# Shaping a nanobody against a DUF2508 protein

The site on this DUF2508 domain-containing protein from Bacillales poses a problem of mixed chemistry. Its mostly helical surface scatters nonpolar side chains among acidic and basic ones, so a binder must cover greasy patches without burying charges unpaired.

Target sequence: MGKKQKIRKKEEERLYQLISRQKEKCQRQEELLAKSIDPSDEVLTQMKMEEAKYRFLLREARRLKKQI

Starting nanobody (VHH): QLQLVESGGGLVQAGGSLRLSCTASGRALSMGWFRQGPGKEREFVASITLFEGDTYYADSVKGRFTISRDNAKNTLYLQMNSLKSEDTAVYYCAKIGLNPFDARVIPAGDADVWGKGTRVTVSS

Folding the sequences together gives this model.
């Protein structure tokens, strides 16, 4: 396995770790949403941002699969 | 914990329309409808996401059913038009968990929270 393949494999592994951490963060925030009928705009904005980050990371993982 | 209560089920003639409602005790990132016909497994019908409002439908209901939500009332709706006898089922409101893939059809195992269901019977 060449240097470029080892670097790409490490980058892919880091991406999966980021996805796992972001998923857990979104799950914790969703638990808070499940308890609230009328969350504040600040809470909703934060959750929207965290979900967008999660979906972005998923798209990056799909992109890497296409290149590999 | 999130609680979901469905209403609006009943008896309707083929070709008719019915609107189901689901009142939620809080918010979820993705919610949807599933149904279970006689002798069948629970199957996906439709889903909607909280922020983007993206909708997804099973092929068997596309063009006939419309999912929507009213965030102010924490209520999810399913407008069912052009009903067929094959639509006869118990309809369940569900919270759909975080899915790592954008799938058109969501298996029942990906739902975290279920309502008790509301029965829809379509007579010929």
């Amino acid at each position: 396995m060449g240097k470029k393949q080892k670097i790409r494999k490490k980058e892919e592994e880091r991406l999966y770790q980021l996805i796992s951490r972001q998923k857990e963060k979104c799950q914790r925030q969703e638990e808070l949403l499940a308890k609230s009928i009328d969350p504040s705009d600040e809470v909703l904005t934060q959750m929207k941002m965290e979900e967008a980050k999660y979906r972005f990371l998923l798209r990056e993982a799909r992109r890497l699969k296409k290149q590999i | 914990q999130l609680q979901l209560v469905e209403s609006g089920g009943g008896l309707v003639q083929a070709g008719g329309s019915l609107r189901l409602s689901c009142t939620a005790s809080g918010r979820a990132l993705s919610m949807g409808w599933f149904r279970q016909g006689p002798g069948k497994e629970r199957e996906f019908v439709a889903s909607i996401t909280l922020f983007e409002g993206d909708t997804y439908y099973a092929d068997s209901v596309k063009g006939r059913f419309t999912i929507s939500r009213d965030n102010a009332k924490n209520t999810l709706y399913l407008q069912m038009n052009s009903l067929k006898s094959e639509d006869t089922a118990v309809y369940y409101c569900a919270k759909i968990g975080l899915n790592p893939f954008d799938a058109r059809v969501i298996p029942a195992g990906d739902a975290d929270v279920w309502g008790k269901g509301t029965r829809v019977t379509v007579s010929s």

Numbering runs sequentially along each chain and follows no antibody scheme. Every structure here is computed, and every outcome is a prediction from a modelled interface, not a measurement.

At the start, binder L2, R27 and L29 lie along target E30, L33 and A34, and binder K95 forms a salt bridge with target E30. Binder F51 in the CDR2 loop and L98 in CDR3 supply nonpolar contacts.

## Nonpolar contacts and the region around target E30

Round 1 makes L98D/P100M in CDR3, and the design ranks far worse. L98 nestles among target K23, C26, Q27 and Y54, while P100 only grazes target L58 and R62. The variant has no reliable placement. Burying a carboxylate in place of leucine is a plausible cost, though losing proline may also loosen the loop.

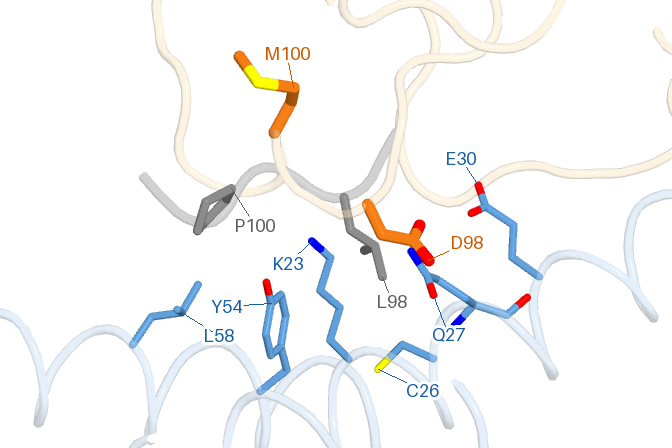
L98D/P100M near target K23, C26, Y54 and L58, with old side chains gray, new ones orange and target residues blue. These views use one predicted model apiece and draw its polar contacts as dashes; a bond that most other predictions lack is treated as absent in the text.

In round 2, F51A/N99L sharply decreases predicted affinity. F51 rests against target M47, K48 and E51, a surface alanine is probably too short to cover, and N99 lightly brushes target Y54. With no dependable model of the variant complex, the contribution of each change stays unclear.

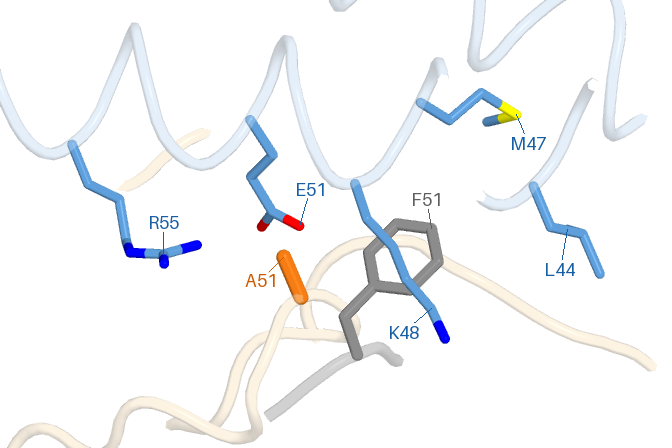
F51A beside target M47, K48 and E51.

Round 3, S30K/K95N, is far less likely to bind, by the model. S30 in CDR1 skims target E30, which pairs with K95 at the base of CDR3. Asparagine cannot keep that salt bridge, and a lysine at binder position 30 apparently fails to compensate, although the variant's position on the target is uncertain.

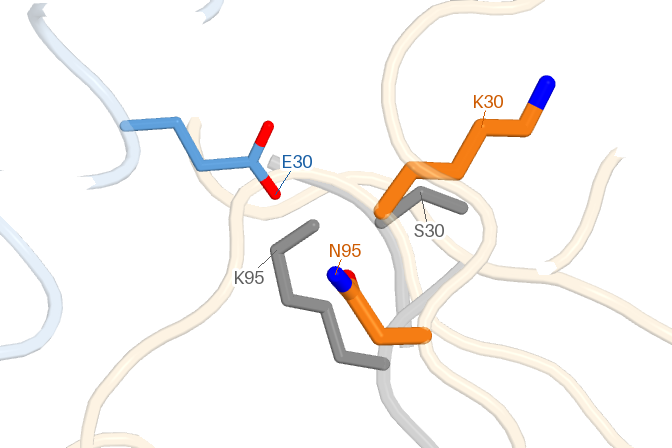
S30K/K95N around target E30.

## The surroundings of target K23 and Y54

With T49Y/N99F in round 4, the design ranks lower. T49 at the edge of CDR2 has only marginal contact with target R55, as N99 does with target Y54. Aromatic rings may be too bulky here, but the model cannot place the variant well enough to tell.

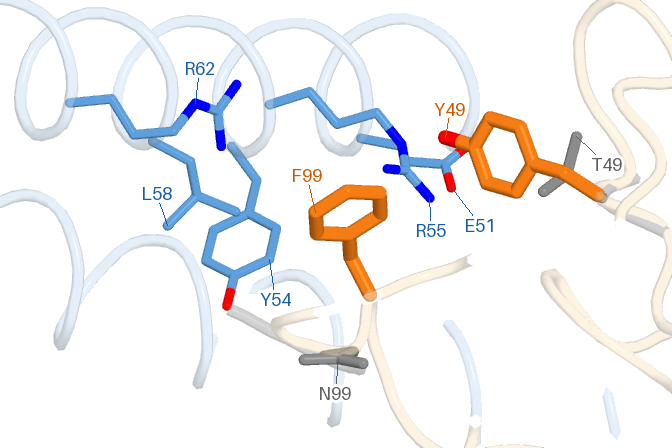
T49Y/N99F laid onto the earlier design's pose, near target Y54, R55 and L58.

Round 5 introduces S30Q/N99D, which ranks better and becomes the best design so far. Q30, like serine, hardly engages target E30. D99 trades a faint contact with target Y54 for a salt bridge to target K23, adding a complementary charge at almost the same size. That seems the likelier contributor, though neither change is tested alone. Elsewhere, binder L50 meets target L33, binder D54 pairs with target R55, and binder F101 settles against target E51.

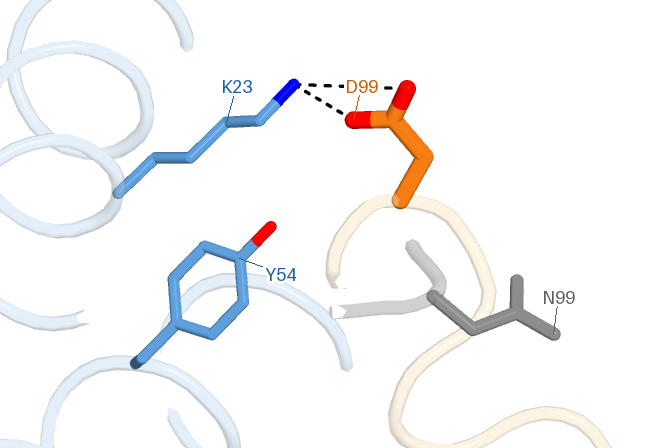
N99D with target K23 and Y54.

F51R/D99L, in round 6, is predicted to destabilize the complex greatly, and no trustworthy pose emerges. Leucine cannot form the salt bridge to target K23. Arginine would replace the ring lying against target M47 and K48 with a positive charge near that lysine. Either could be costly.

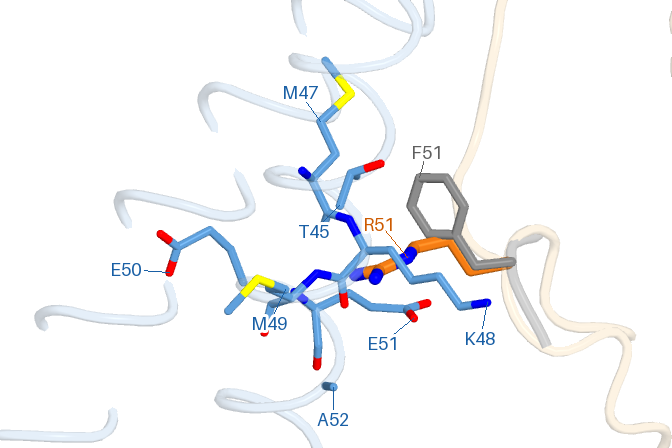
F51R laid onto the earlier design's pose, near target M47, K48 and E51.

## Target R55 and R59 and the neighboring surface

In round 7, E52D/D54W increases predicted affinity, and both CDR2 changes are carried forward. Where E52 scarcely reaches target R55, D52 lies against it and forms a salt bridge. It also makes a backbone hydrogen bond to target E51, despite their like charges. W54 gives up aspartate's salt bridge to rest on target R55 and R59, plausibly because a broad aromatic face suits arginine. Binder Y56 gains a hydrogen bond to target R59, and binder F51 gains contact with target L44 and a backbone hydrogen bond to target E51. Binder D102 loses its pairing with target R55.

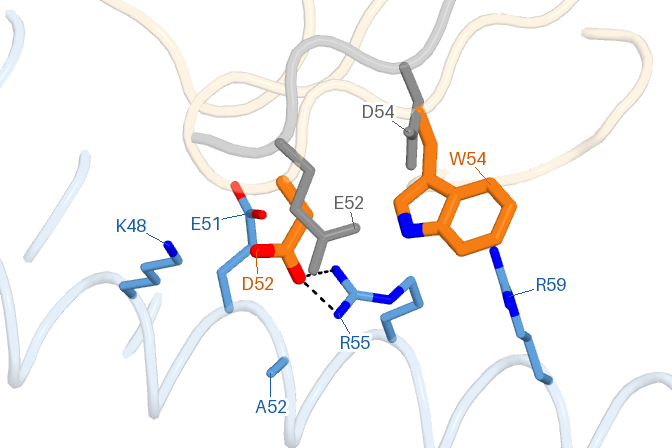
E52D/D54W facing target E51, R55 and R59.

Round 8, L29F/A103S, ranks worse. In CDR1, F29 keeps leucine's contacts with target C26, E30 and L33 and also reaches target E51, while S103 loses a slight touch on target R62. Binder L50 leaves target L33, and the backbone hydrogen bonds from binder F51 and D52 to target E51 disappear. The larger ring may gain its contact by displacing CDR2.

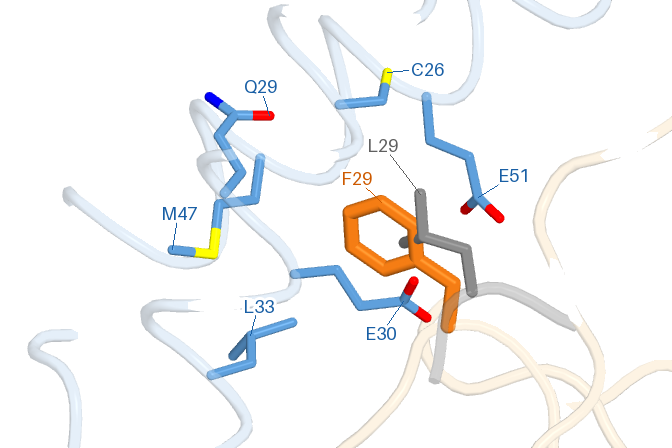
L29F among target C26, E30, L33 and E51.

Round 9 tries W54Q/Y56M and ranks far lower. Neither new side chain holds a steady contact, so the ring's cover over target R55 and R59 goes, as does tyrosine's hydrogen bond to target R59. The CDR2 backbone bonds to target E51 also vanish, suggesting that these aromatics help seat the loop.

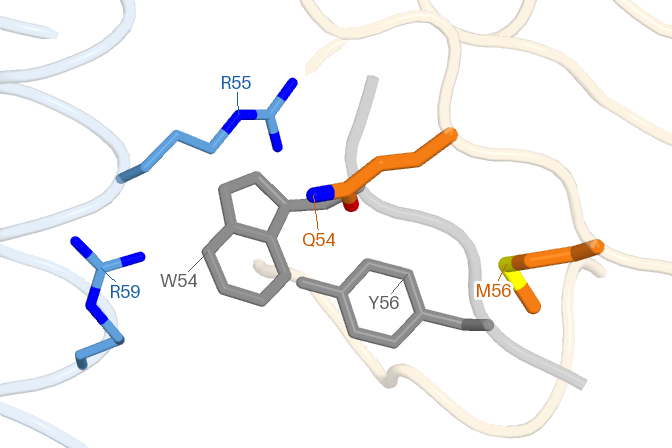
W54Q/Y56M beside target R55 and R59.

## Charges across CDR2 and CDR3

For D99Q/R104E in round 10, predicted affinity falls steeply. Neutral Q99 loses the salt bridge to target K23 and merely brushes target Y54 and L58. Binder position 104 has no steady contact before or after. Binder D52 gains a salt bridge to target K48, but CDR2 loses its backbone bonds to target E51. The result fits a preference for an acid at binder position 99, though the charge reversal could act indirectly.

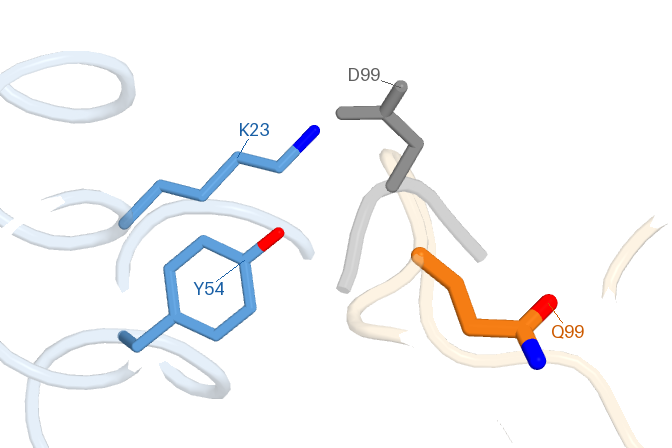
D99Q near target K23 and Y54.

Round 11 combines W54D/R104D and is less likely to bind, by the model. D54 recovers its salt bridge to target R55 but gives up tryptophan's packing, and D104 makes no lasting contact. CDR2 again loses its backbone bonds to target E51, and binder D112 approaches the like charge of target E30. An aromatic face appears more useful than an ion pair at binder position 54, with the same caveat about position 104.

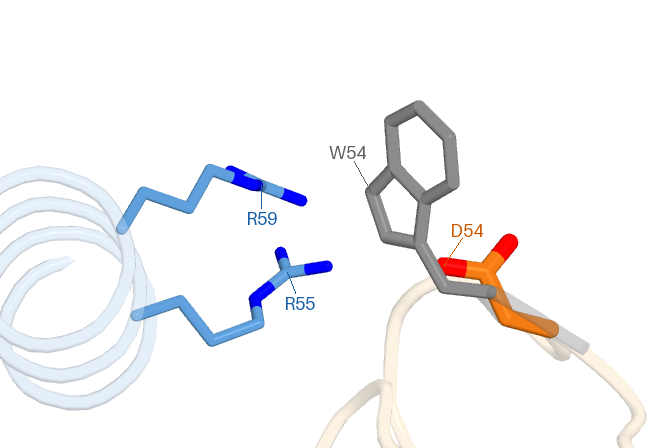
W54D next to target R55 and R59.

## The surface around target C26 and Y54

L98F/R104N ranks far worse in round 12. L98 fits among target K23, C26, Q27, E30 and Y54, with a backbone hydrogen bond to that tyrosine, whereas R104 has no steady partner. The variant cannot be placed with confidence. The space that holds leucine may be too tight for a rigid ring.

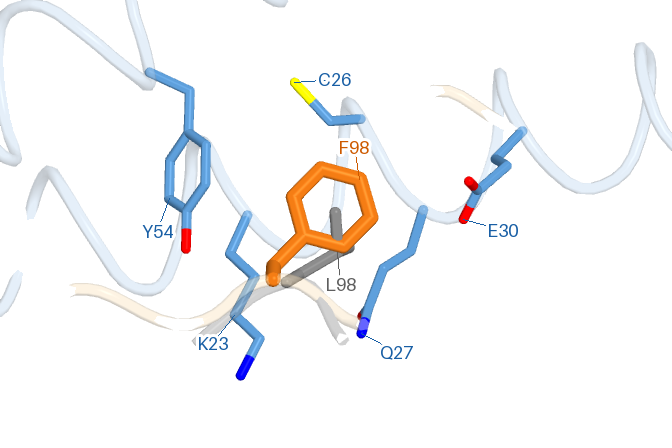
L98F among target K23, C26, Q27, E30 and Y54.

In round 13, L29F/F101Y is predicted to destabilize the complex. F101 in CDR3 spans target E51, Y54, R55 and L58. Y101 hydrogen-bonds to target E51 but loses target Y54 and L58, along with a backbone bond to target R62. F29 again reaches target E51 while CDR2 contacts slip as in round 8. New salt bridges to target K48 and R62 apparently do not repay these losses.

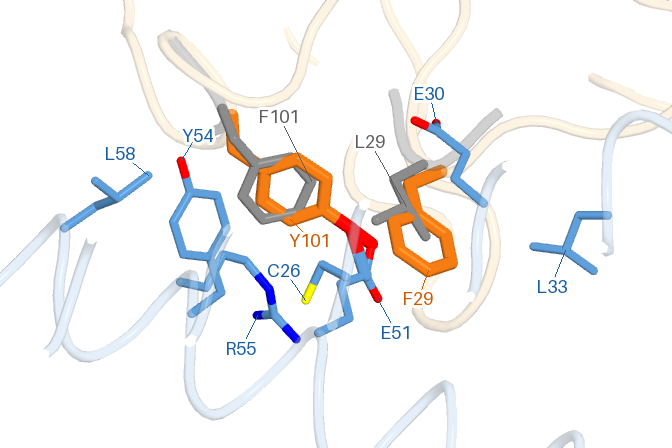
L29F/F101Y with target E30, L33, E51, Y54 and L58.

## CDR2 and the target loop around I37

Round 14 brings D52E/P100A, which ranks higher and is now the best design so far. E52 keeps the packing and salt bridge with target R55. It gives up the backbone bond to target E51 but also escapes that residue's nearby negative charge. A100, like proline, only skims target R62. Farther away, binder R27 gains hydrogen bonds to the backbone of target A34 and I37, while binder F51 leaves target L44. Reduced repulsion or a more adaptable CDR3 could explain the gain.

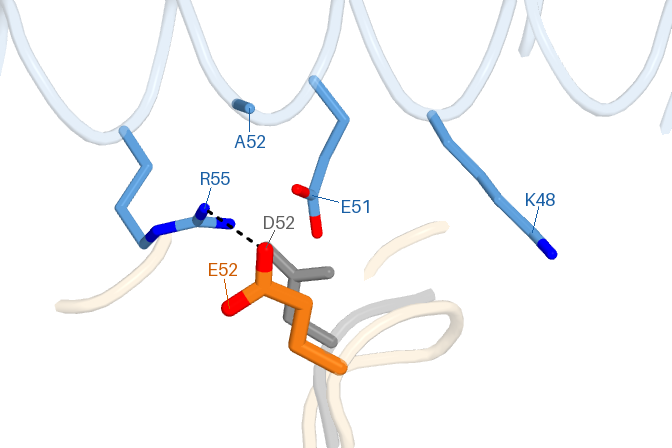
D52E near target K48, E51 and R55.

With L50S/K95R in round 15, predicted affinity decreases. S50 exchanges leucine's nonpolar contact with target L33 for a backbone hydrogen bond to target E51, and R95 preserves the salt bridge to target E30. Binder R27 loses its links to target A34, I37 and D38, so one or both changes may shift CDR1 away from the target loop.

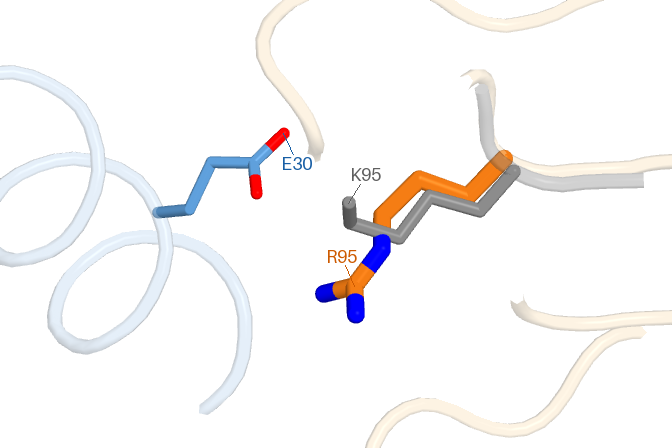
K95R beside target E30.

## CDR3 against target Y54, R55 and L58

Round 16, G26M/F101Q, ranks much lower. In CDR1, M26 turns glycine's glancing contact with target A34 into packing, but binder R27 loses its backbone-to-backbone bonds with target L33 and A34. Q101 retains target Y54, R55 and R62 while losing target E51 and L58. Both glycine's backbone freedom and phenylalanine's broad surface may matter.

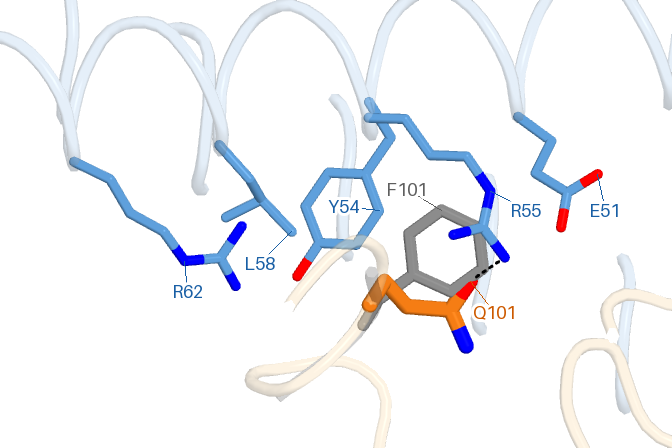
F101Q facing target E51, Y54, R55, L58 and R62.

In round 17, L98I/F101S is far less likely to bind, by the model. I98 keeps leucine's neighbors but loses the backbone hydrogen bond to target Y54. S101 offers only a backbone bond to target R55 in place of the ring's extensive packing, and binder E52 loses its hold on that arginine. The missing ring is the likelier cause, although isoleucine's different branching may contribute.

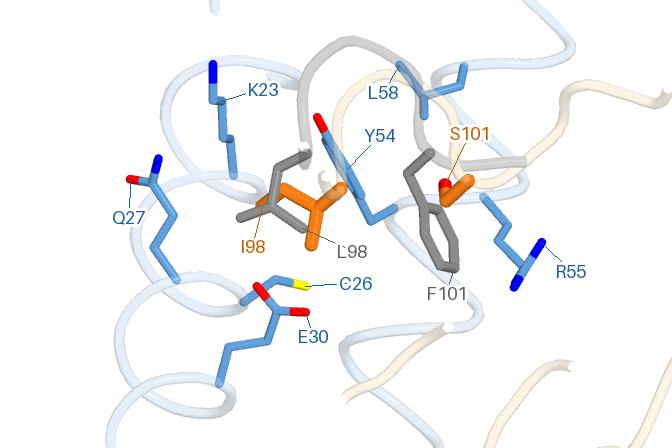
L98I/F101S with target K23, C26, Y54, R55 and L58.

## The whole interface

The best design overall comes from round 14 and ranks far better than the start, with a confidently predicted interface. It carries S30Q/D54W/N99D/P100A, and position 52 is back to glutamate.

Final sequence: QLQLVESGGGLVQAGGSLRLSCTASGRALQMGWFRQGPGKEREFVASITLFEGWTYYADSVKGRFTISRDNAKNTLYLQMNSLKSEDTAVYYCAKIGLDAFDARVIPAGDADVWGKGTRVTVSS

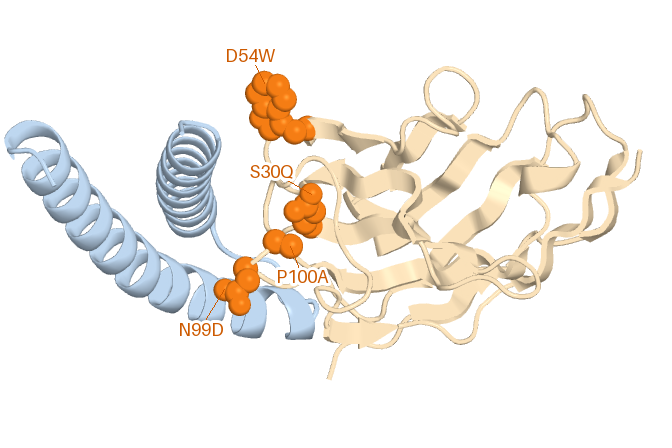
The final complex, with the target pale blue, the binder pale orange and side chains that differ from the start as orange spheres.

Because changes come in pairs, preferences at single positions remain inferences. The predictions favor a closely fitted nonpolar center: binder L98 between target C26 and Y54, binder F101 across target Y54, R55 and L58, binder F51 against target M47 and K48, and binder L29 and L50 on target L33.

Around that center, they favor complementary charges. Binder D99 pairs with target K23, binder K95 with target E30, binder E52 with target R55, and binder D102 with target R59. Binder R27 pairs with target D38 and also holds the neighboring target backbone. The target's arginines suit aromatic partners too, with binder W54 lying on target R55 and binder Y56 hydrogen-bonding to target R59.

The predictions disfavor designs that shrink or add polarity to the rings at binder positions 51 and 101, enlarge the leucines at 29 and 98, put a charge at 51 or 98, or remove the charges at 95 and 99. On this modelled surface, an added contact is worth little if it unseats a neighboring loop.